The target is a histidine kinase from Ruegeria, possibly a single domain of it, and the binder is a 123-residue nanobody, numbered sequentially rather than by an antibody scheme.

Target: MATENTMTRDQMQSEALVIKSLLNATMALRNAPDPNDEAILLIEMAHQRSAKLNAALDAVNSQPSAT

Starting design: QVQLVESGGGLAKPGGSLRLSCVATGTDFRLLFAGWYRQAPGKDRELVAEIYSYGKANYADSVKGRFTISRDDAKNAVYLQMSDLKSEDTAVYYCNIFLRIPVGGGYKLGAYWGQGTRVTVSS

Predicted starting complex, target first:
Amino acid sequence: MATENTMTRDQMQSEALVIKSLLNATMALRNAPDPNDEAILLIEMAHQRSAKLNAALDAVNSQPSAT
Amino acid sequence: QVQLVESGGGLAKPGGSLRLSCVATGTDFRLLFAGWYRQAPGKDRELVAEIYSYGKANYADSVKGRFTISRDDAKNAVYLQMSDLKSEDTAVYYCNIFLRIPVGGGYKLGAYWGQGTRVTVSS
């Protein structure tokens, strides 16, 4: 439905903050003794959310793609 | 099922103190990391402080030396002690909590925003 592609500017800004937080937390794990599964989870979520944010930004600057 | 409860906001005078709390309720998860953000009217949401695994913290320059973030892993709680409050600290404060949740012999990551708690600093 069209509502899945209608993030507000504030929601998109909040997603950017989440992505930054995930990457900051990943960087913090560099000094941890055994964080490998955690780092993968953090990176995977950051990747998924950055793709979602990019799609939302495309919708703001152009007509949404035809369904 | 995860629910966040934010509390501790309110009215303060310049130079005063407030302590914000954010508690993730539920069972069988562990706090990975968390942060406090704030949003003043007409401005973008901004990072105030984050606390990571093993207790390392990061602060916005505007709050260094005045605010302290802490965590209680037994309660899945994050706190922000705000001291020497200034009028420019007036905003709605949001917690952002990241949890490791056991599922089917492995884990998933849950990320949650709180509803917000208002802090007003005025004389």

Every structure and binding effect described here is inferred by computation, not observed in an experiment.

The nanobody sits against a largely helical site. Binder F33 and F98 meet the target around S21 and L22, while binder L109 and A111 lie against target M45. In CDR2, E50 hydrogen-bonds to target S21 and N24, and Y52 covers target N24, A25 and A28. Framework residues Y37, R45 and W113 reach target L17 and V18. Salt bridges join binder D44 to target R9 and binder R30 to target E38. This is the first lead, and all mutations are in the binder.

## Design 1

What follows from K to I at position 108, L to I at 109 and A to N at 111?

Result: Predicted affinity is much lower, and the lead stands. Binder K108 only grazes target L41, but L109 rests on target L41, L42 and M45, and A111 on M45. The variant has no reliable pose. A polar amide may suit this hydrophobic patch poorly, though no mutation is isolated.

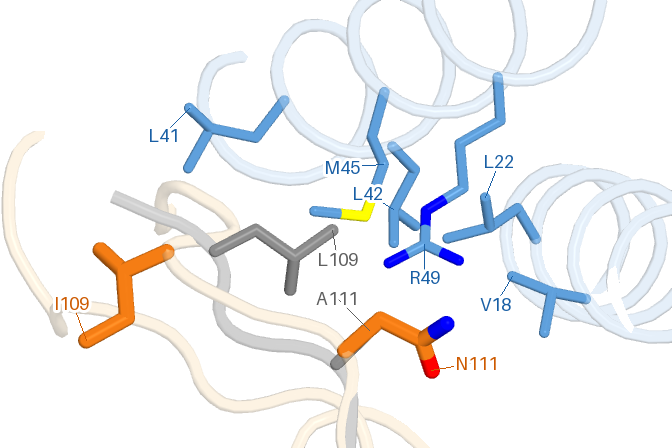
L to I at 109 and A to N at 111, overlaid on the earlier pose near target L41, L42 and M45, with old side chains gray, new ones orange and target residues blue. Only one of the repeated predictions is pictured each time, with dashes for its possible hydrogen bonds; the text follows the consensus of the predictions, so the two can differ.

## Design 2

What does A to M at position 111 do alone?

Result: It is predicted to be beneficial and is carried forward. Like alanine, methionine touches target M45, and its longer, flexible, nonpolar chain probably fills the space more fully. Binder F98 loses its contact with target S21.

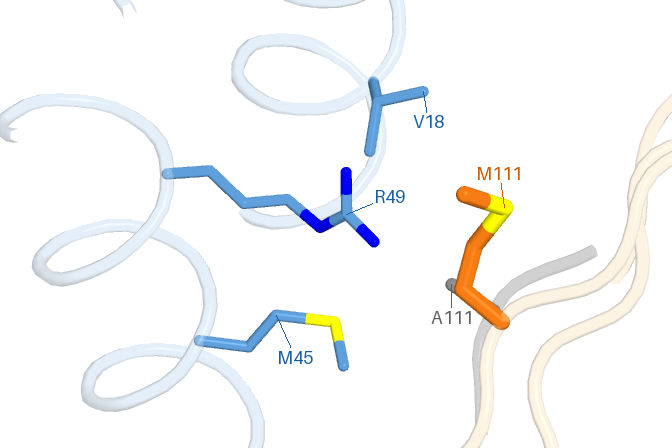
A to M at 111, with target V18, M45 and R49.

## Design 3

How does the lead respond to Y to L at position 52, L to Y at 109 and M to Y at 111?

Result: The design is predicted to bind far worse and is dropped. With no trustworthy pose, the new contacts are unknown. Two rigid tyrosines may crowd target M45, and leucine may cover target N24, A25 and A28 less well than a ring.

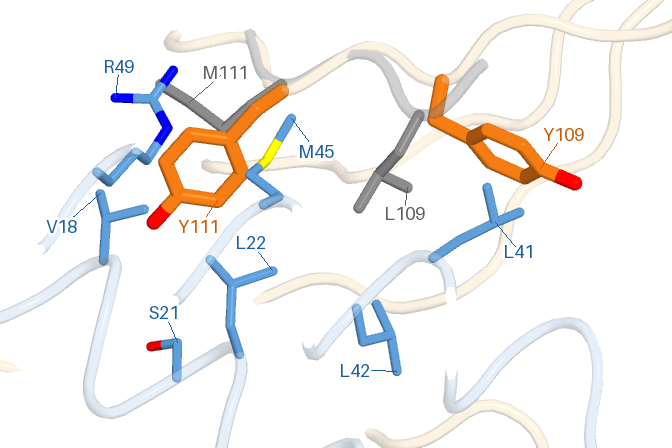
L to Y at 109 and M to Y at 111, overlaid on the earlier pose near target L41, L42 and M45.

## Design 4

What about Y to F at position 52, S to P at 53 and L to I at 109?

Result: Predicted affinity is higher, and all three mutations enter the current lead. Binder F52 keeps tyrosine's contacts without the hydroxyl, and I109 keeps leucine's. P53 settles against target L29, which serine only brushed, and binder L32 reaches target L42. Binder Y37 and E50 lose their hydrogen bonds to target S21. Added nonpolar contact may outweigh those losses, but the credit cannot be divided.

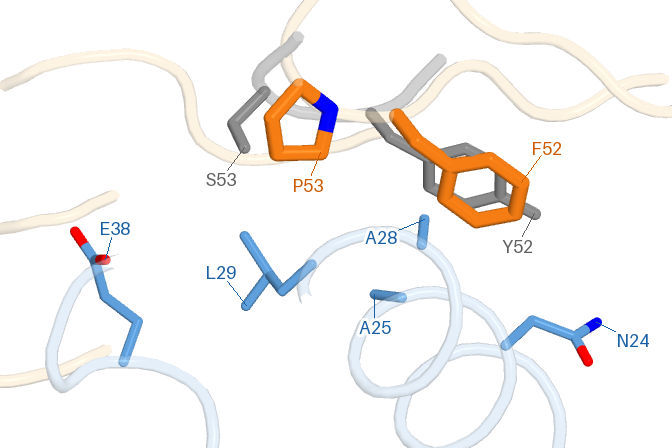
Y to F at 52 and S to P at 53, with target N24, A25, A28 and L29.

## Design 5

What is the effect of L to D at position 32?

Result: It is predicted to be strongly deleterious and is not kept. Leucine lies against target E38 and L42, whereas aspartate brings a negative charge close to E38. The pose shifts: D32 meets target M45, and binder E50 and P53 lose target N24 and L29, respectively. Charge repulsion is the likely cause.

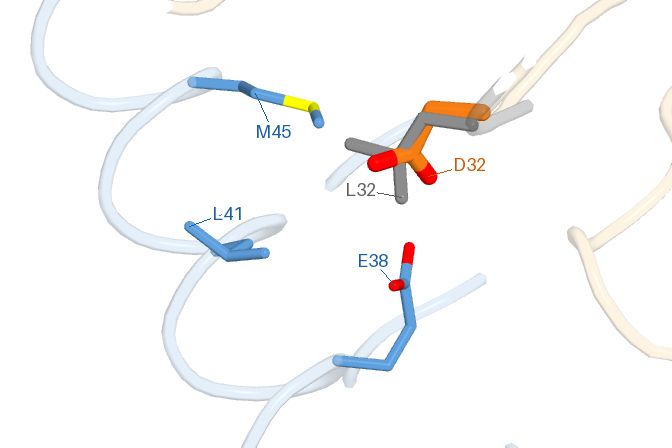
L to D at 32, with the old binder overlaid on the new pose near target E38, L41 and M45.

## Design 6

How do D to N at position 28, A to G at 34 and Y to G at 54 fare?

Result: This design is predicted to bind better and becomes the current lead. Binder positions 28 and 34 make no stable target contact before or after. Glycine at 54 gives up tyrosine's contacts with target A32 and P33, while binder Y107 gains one with target N36. The contacts do not clearly explain the gain; altered loop shape may contribute.

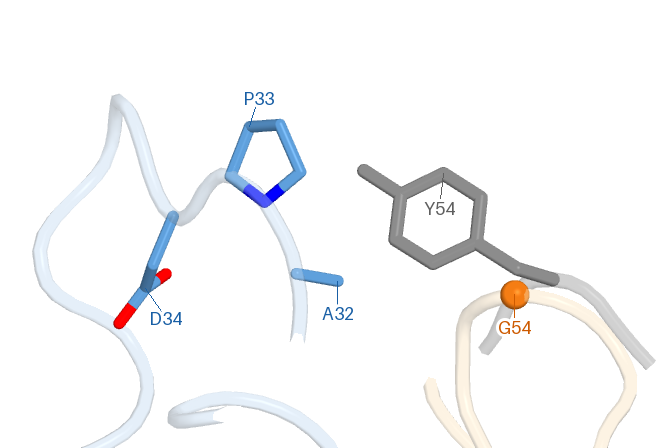
Y to G at 54, with target A32, P33 and D34.

## Design 7

What comes of R to S at position 30, G to P at 104 and G to E at 110?

Result: The set is predicted to be neutral, so the lead stays. None of these positions consistently touches the target in either design, since binder R30 has already lost its starting salt bridge. That probably explains the tolerance.

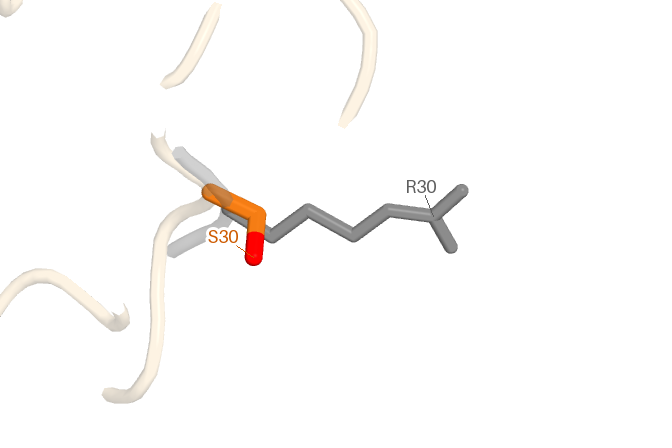
R to S at 30, with no target residue near enough to draw.

## Design 8

What happens with L to F at position 32, N to L at 58 and K to I at 108?

Result: Predicted affinity is lower, and the lead is unchanged. Binder F32 presses on target E38 and L42, which L32 now only skims. Position 58 stays marginal at target N24, and 108 has no lasting contact. However, binder F33 loses target S21, F98 loses target M45, and R100 loses its packing against target E38. The larger ring may displace its neighbours.

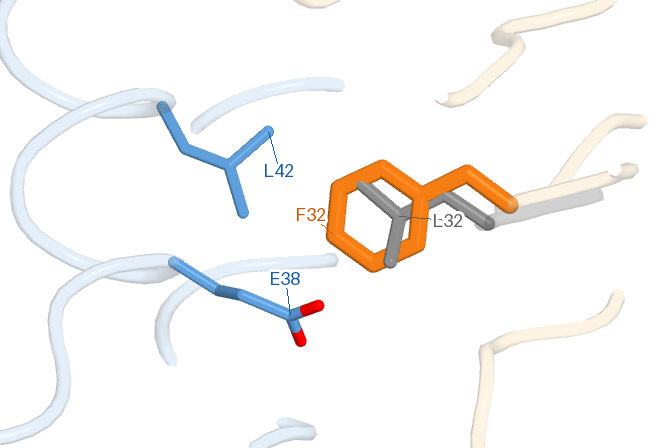
L to F at 32, with target E38 and L42.

## Design 9

Does F to S at position 29 change anything?

Result: The design is predicted to bind worse and is set aside. Neither side chain stably touches the target, so direct contacts offer no explanation. Binder R100 stops packing against target E38, and Y107 trades target N36 for L41, suggesting that F29 supports the loops from within.

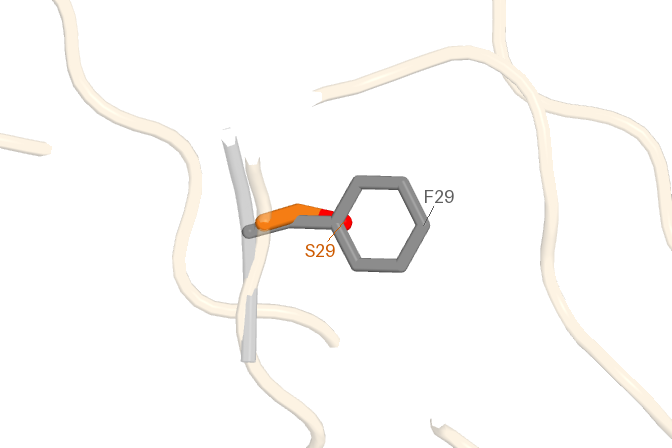
F to S at 29, with no target residue in drawing range.

## Design 10

What do F to D at position 33, E to H at 50 and N to M at 58 do together?

Result: Predicted affinity is far lower, so none is kept. In the lead, binder F33 covers target S21, L22, A25 and L42, and E50 hydrogen-bonds to target N24. No dependable pose emerges for the variant. Burying aspartate on that mostly nonpolar surface is a plausible cost, though H50 may also contribute.

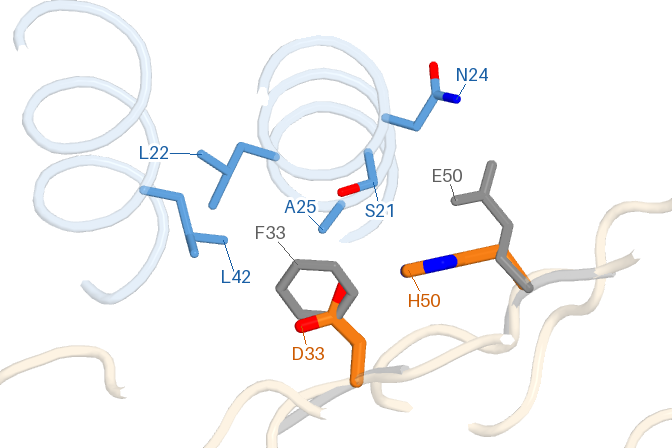
F to D at 33 and E to H at 50, overlaid on the earlier pose near target S21, L22, N24, A25 and L42.

## Design 11

How does the lead take F to V at position 33, F to Q at 52 and Y to S at 107?

Result: The combination is predicted to be strongly deleterious and is discarded. Binder V33 only grazes target S21 and A25, leaving L22 and L42. Q52 keeps the ring's contacts and adds a hydrogen bond to the backbone of target A25. S107 leaves target N36 and just brushes L41. The new bond apparently cannot offset the lost aromatic surface.

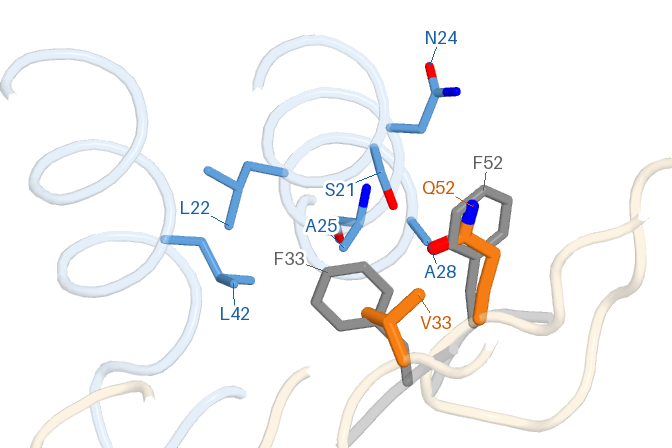
F to Q at 52 and F to V at 33, with target S21, L22, N24, A25, A28 and L42.

## Design 12

What follows from L to S at position 32, F to N at 33 and Y to V at 107?

Result: Predicted affinity is lower, and the lead remains. Binder S32 hydrogen-bonds to target E38, and V107 contacts target L41 instead of N36. N33 hydrogen-bonds to target S21 and touches A25 but no longer reaches L22 or L42. Polar bonds again seem a poor exchange for covering these leucines.

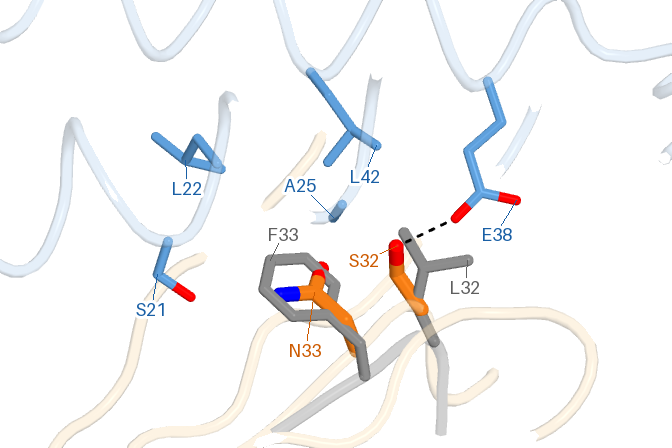
F to N at 33 and L to S at 32, with target S21, L22, A25, E38 and L42.

## Design 13

What does P to I at position 53 do?

Result: The mutation is predicted to be deleterious, so proline stays. Both side chains touch target L29, although binder Y107 loses target N36 in the variant. Hydrophobic contact alone does not explain the difference; proline's constrained backbone may help shape CDR2.

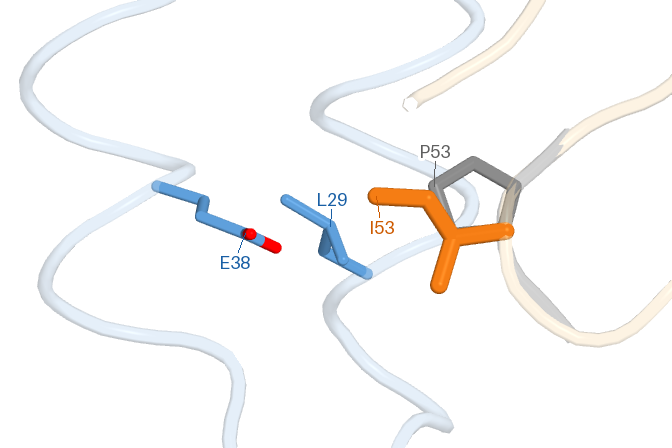
P to I at 53, with target L29 and E38.

## Design 14

What about L to P at position 32, N to D at 96 and R to N at 100?

Result: This design is predicted to bind much worse and is dropped. It cannot be placed reliably on the target. Asparagine cannot reproduce binder R100's salt bridge to target E38, D96 puts a charge where asparagine skims target V18 and S21, and proline may distort CDR1. Any of these could contribute.

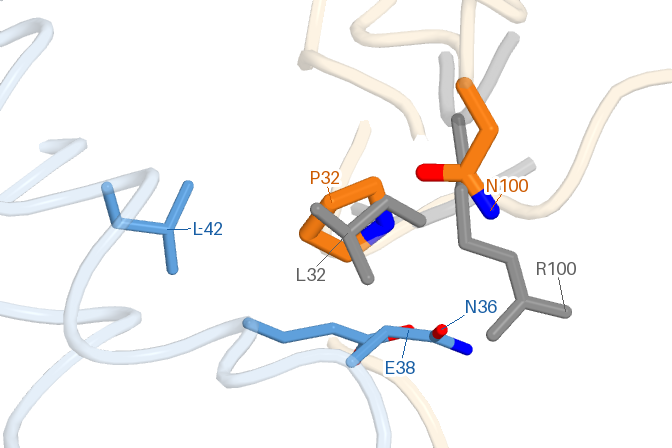
R to N at 100 and L to P at 32, with target N36, E38 and L42.

## Design 15

How do N to M at position 58, F to S at 98 and R to K at 100 fare?

Result: Predicted affinity is much lower, and the lead holds. Binder K100 preserves the salt bridge to target E38, and position 58 still only skims target N24. S98, however, loses the ring's contacts with target V18, L22 and M45, making that hydrophobic gap the likeliest cause.

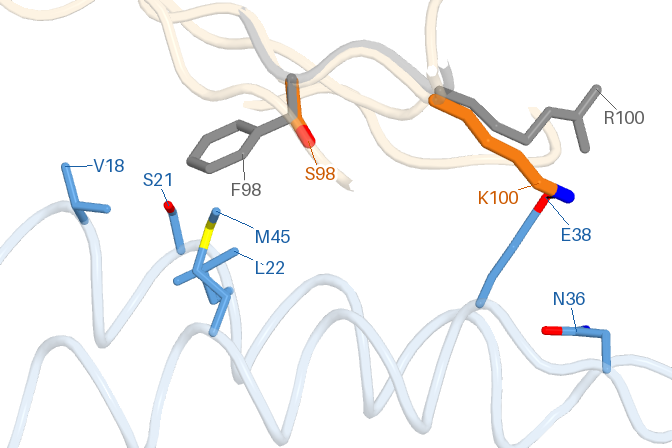
R to K at 100 and F to S at 98, with target V18, L22, E38 and M45.

## Design 16

What comes of L to F at position 32, N to D at 58 and Y to F at 107?

Result: The design is predicted to bind worse and is not adopted. Binder F32 again meets target E38 and L42, and F107 moves from target N36 to E38 and L41. Both D58 and E50 lose target N24. As in design 8, binder F33 loses target S21 and F98 loses target M45, strengthening the suspicion that F32 disturbs the central packing.

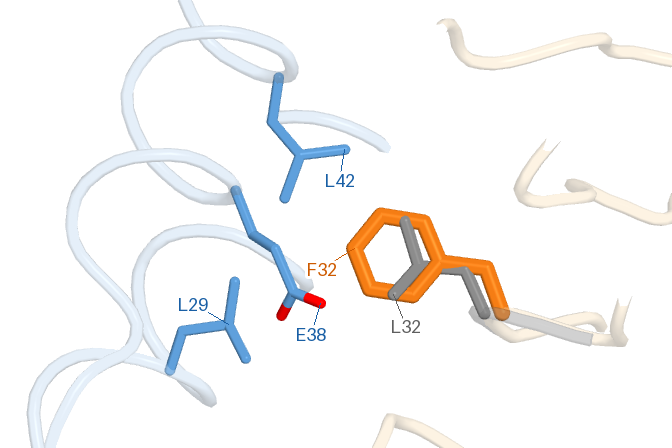
L to F at 32, with target L29, E38 and L42.

## Design 17

What happens with N to D at position 58, R to L at 100 and Y to S at 107?

Result: These mutations are predicted to be deleterious together, and the lead is retained. Binder L100 touches target E38 but cannot pair with its charge, although binder R30 regains that role. S107 gives up target N36, and binder E50 hydrogen-bonds to target S21 instead of N24. The substitute bonds apparently do not cover the losses.

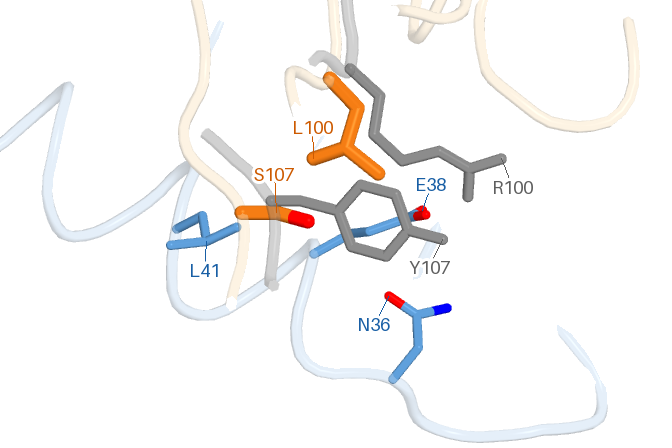
R to L at 100 and Y to S at 107, with target N36, E38 and L41.

## What this target favors

Design 6 is the best overall and is predicted to bind far better than the start, with a moderately confident interface. It carries D to N at 28, A to G at 34, Y to F at 52, S to P at 53, Y to G at 54, L to I at 109 and A to M at 111.

Final design: QVQLVESGGGLAKPGGSLRLSCVATGTNFRLLFGGWYRQAPGKDRELVAEIFPGGKANYADSVKGRFTISRDDAKNAVYLQMSDLKSEDTAVYYCNIFLRIPVGGGYKIGMYWGQGTRVTVSS

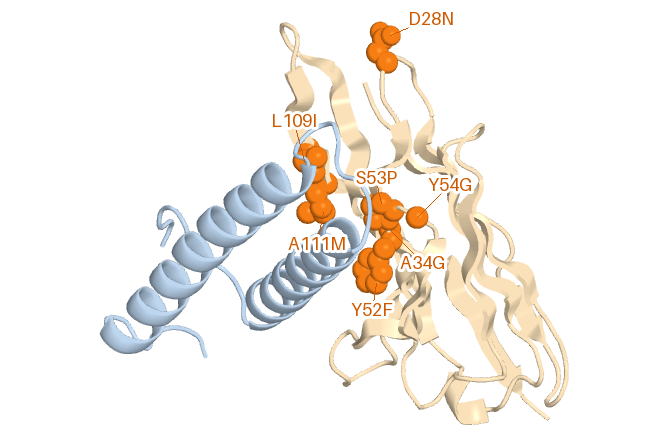
The final complex, with the target pale blue, the binder pale orange and side chains that differ from the start as orange spheres.

The predictions favor a hydrophobic centre, with binder F33 and F98 covering target V18, L22, A25, L42 and M45 between them, and an aliphatic residue at 109 against target L41, L42 and M45. Methionine is preferred to alanine at 111, although its contact is not a steady part of the final interface. In CDR2, they favor an aromatic ring at 52 over target N24, A25 and A28, and proline at 53 beside target L29.

Around this centre, the favored design has a positive side chain at 100 paired with target E38, E50 bonded to target N24, and Y107 against target N36. Framework Y37, D44, R45 and W113 hold the target stretch from R9 to V18, but were never varied.

The predictions argue against a negative charge at 32, and against replacing F29 with serine despite its lack of target contact. Less certainly, because these mutations came in groups, they disfavor small or polar residues at 33 and 98, phenylalanine at 32, and paired tyrosines at 109 and 111.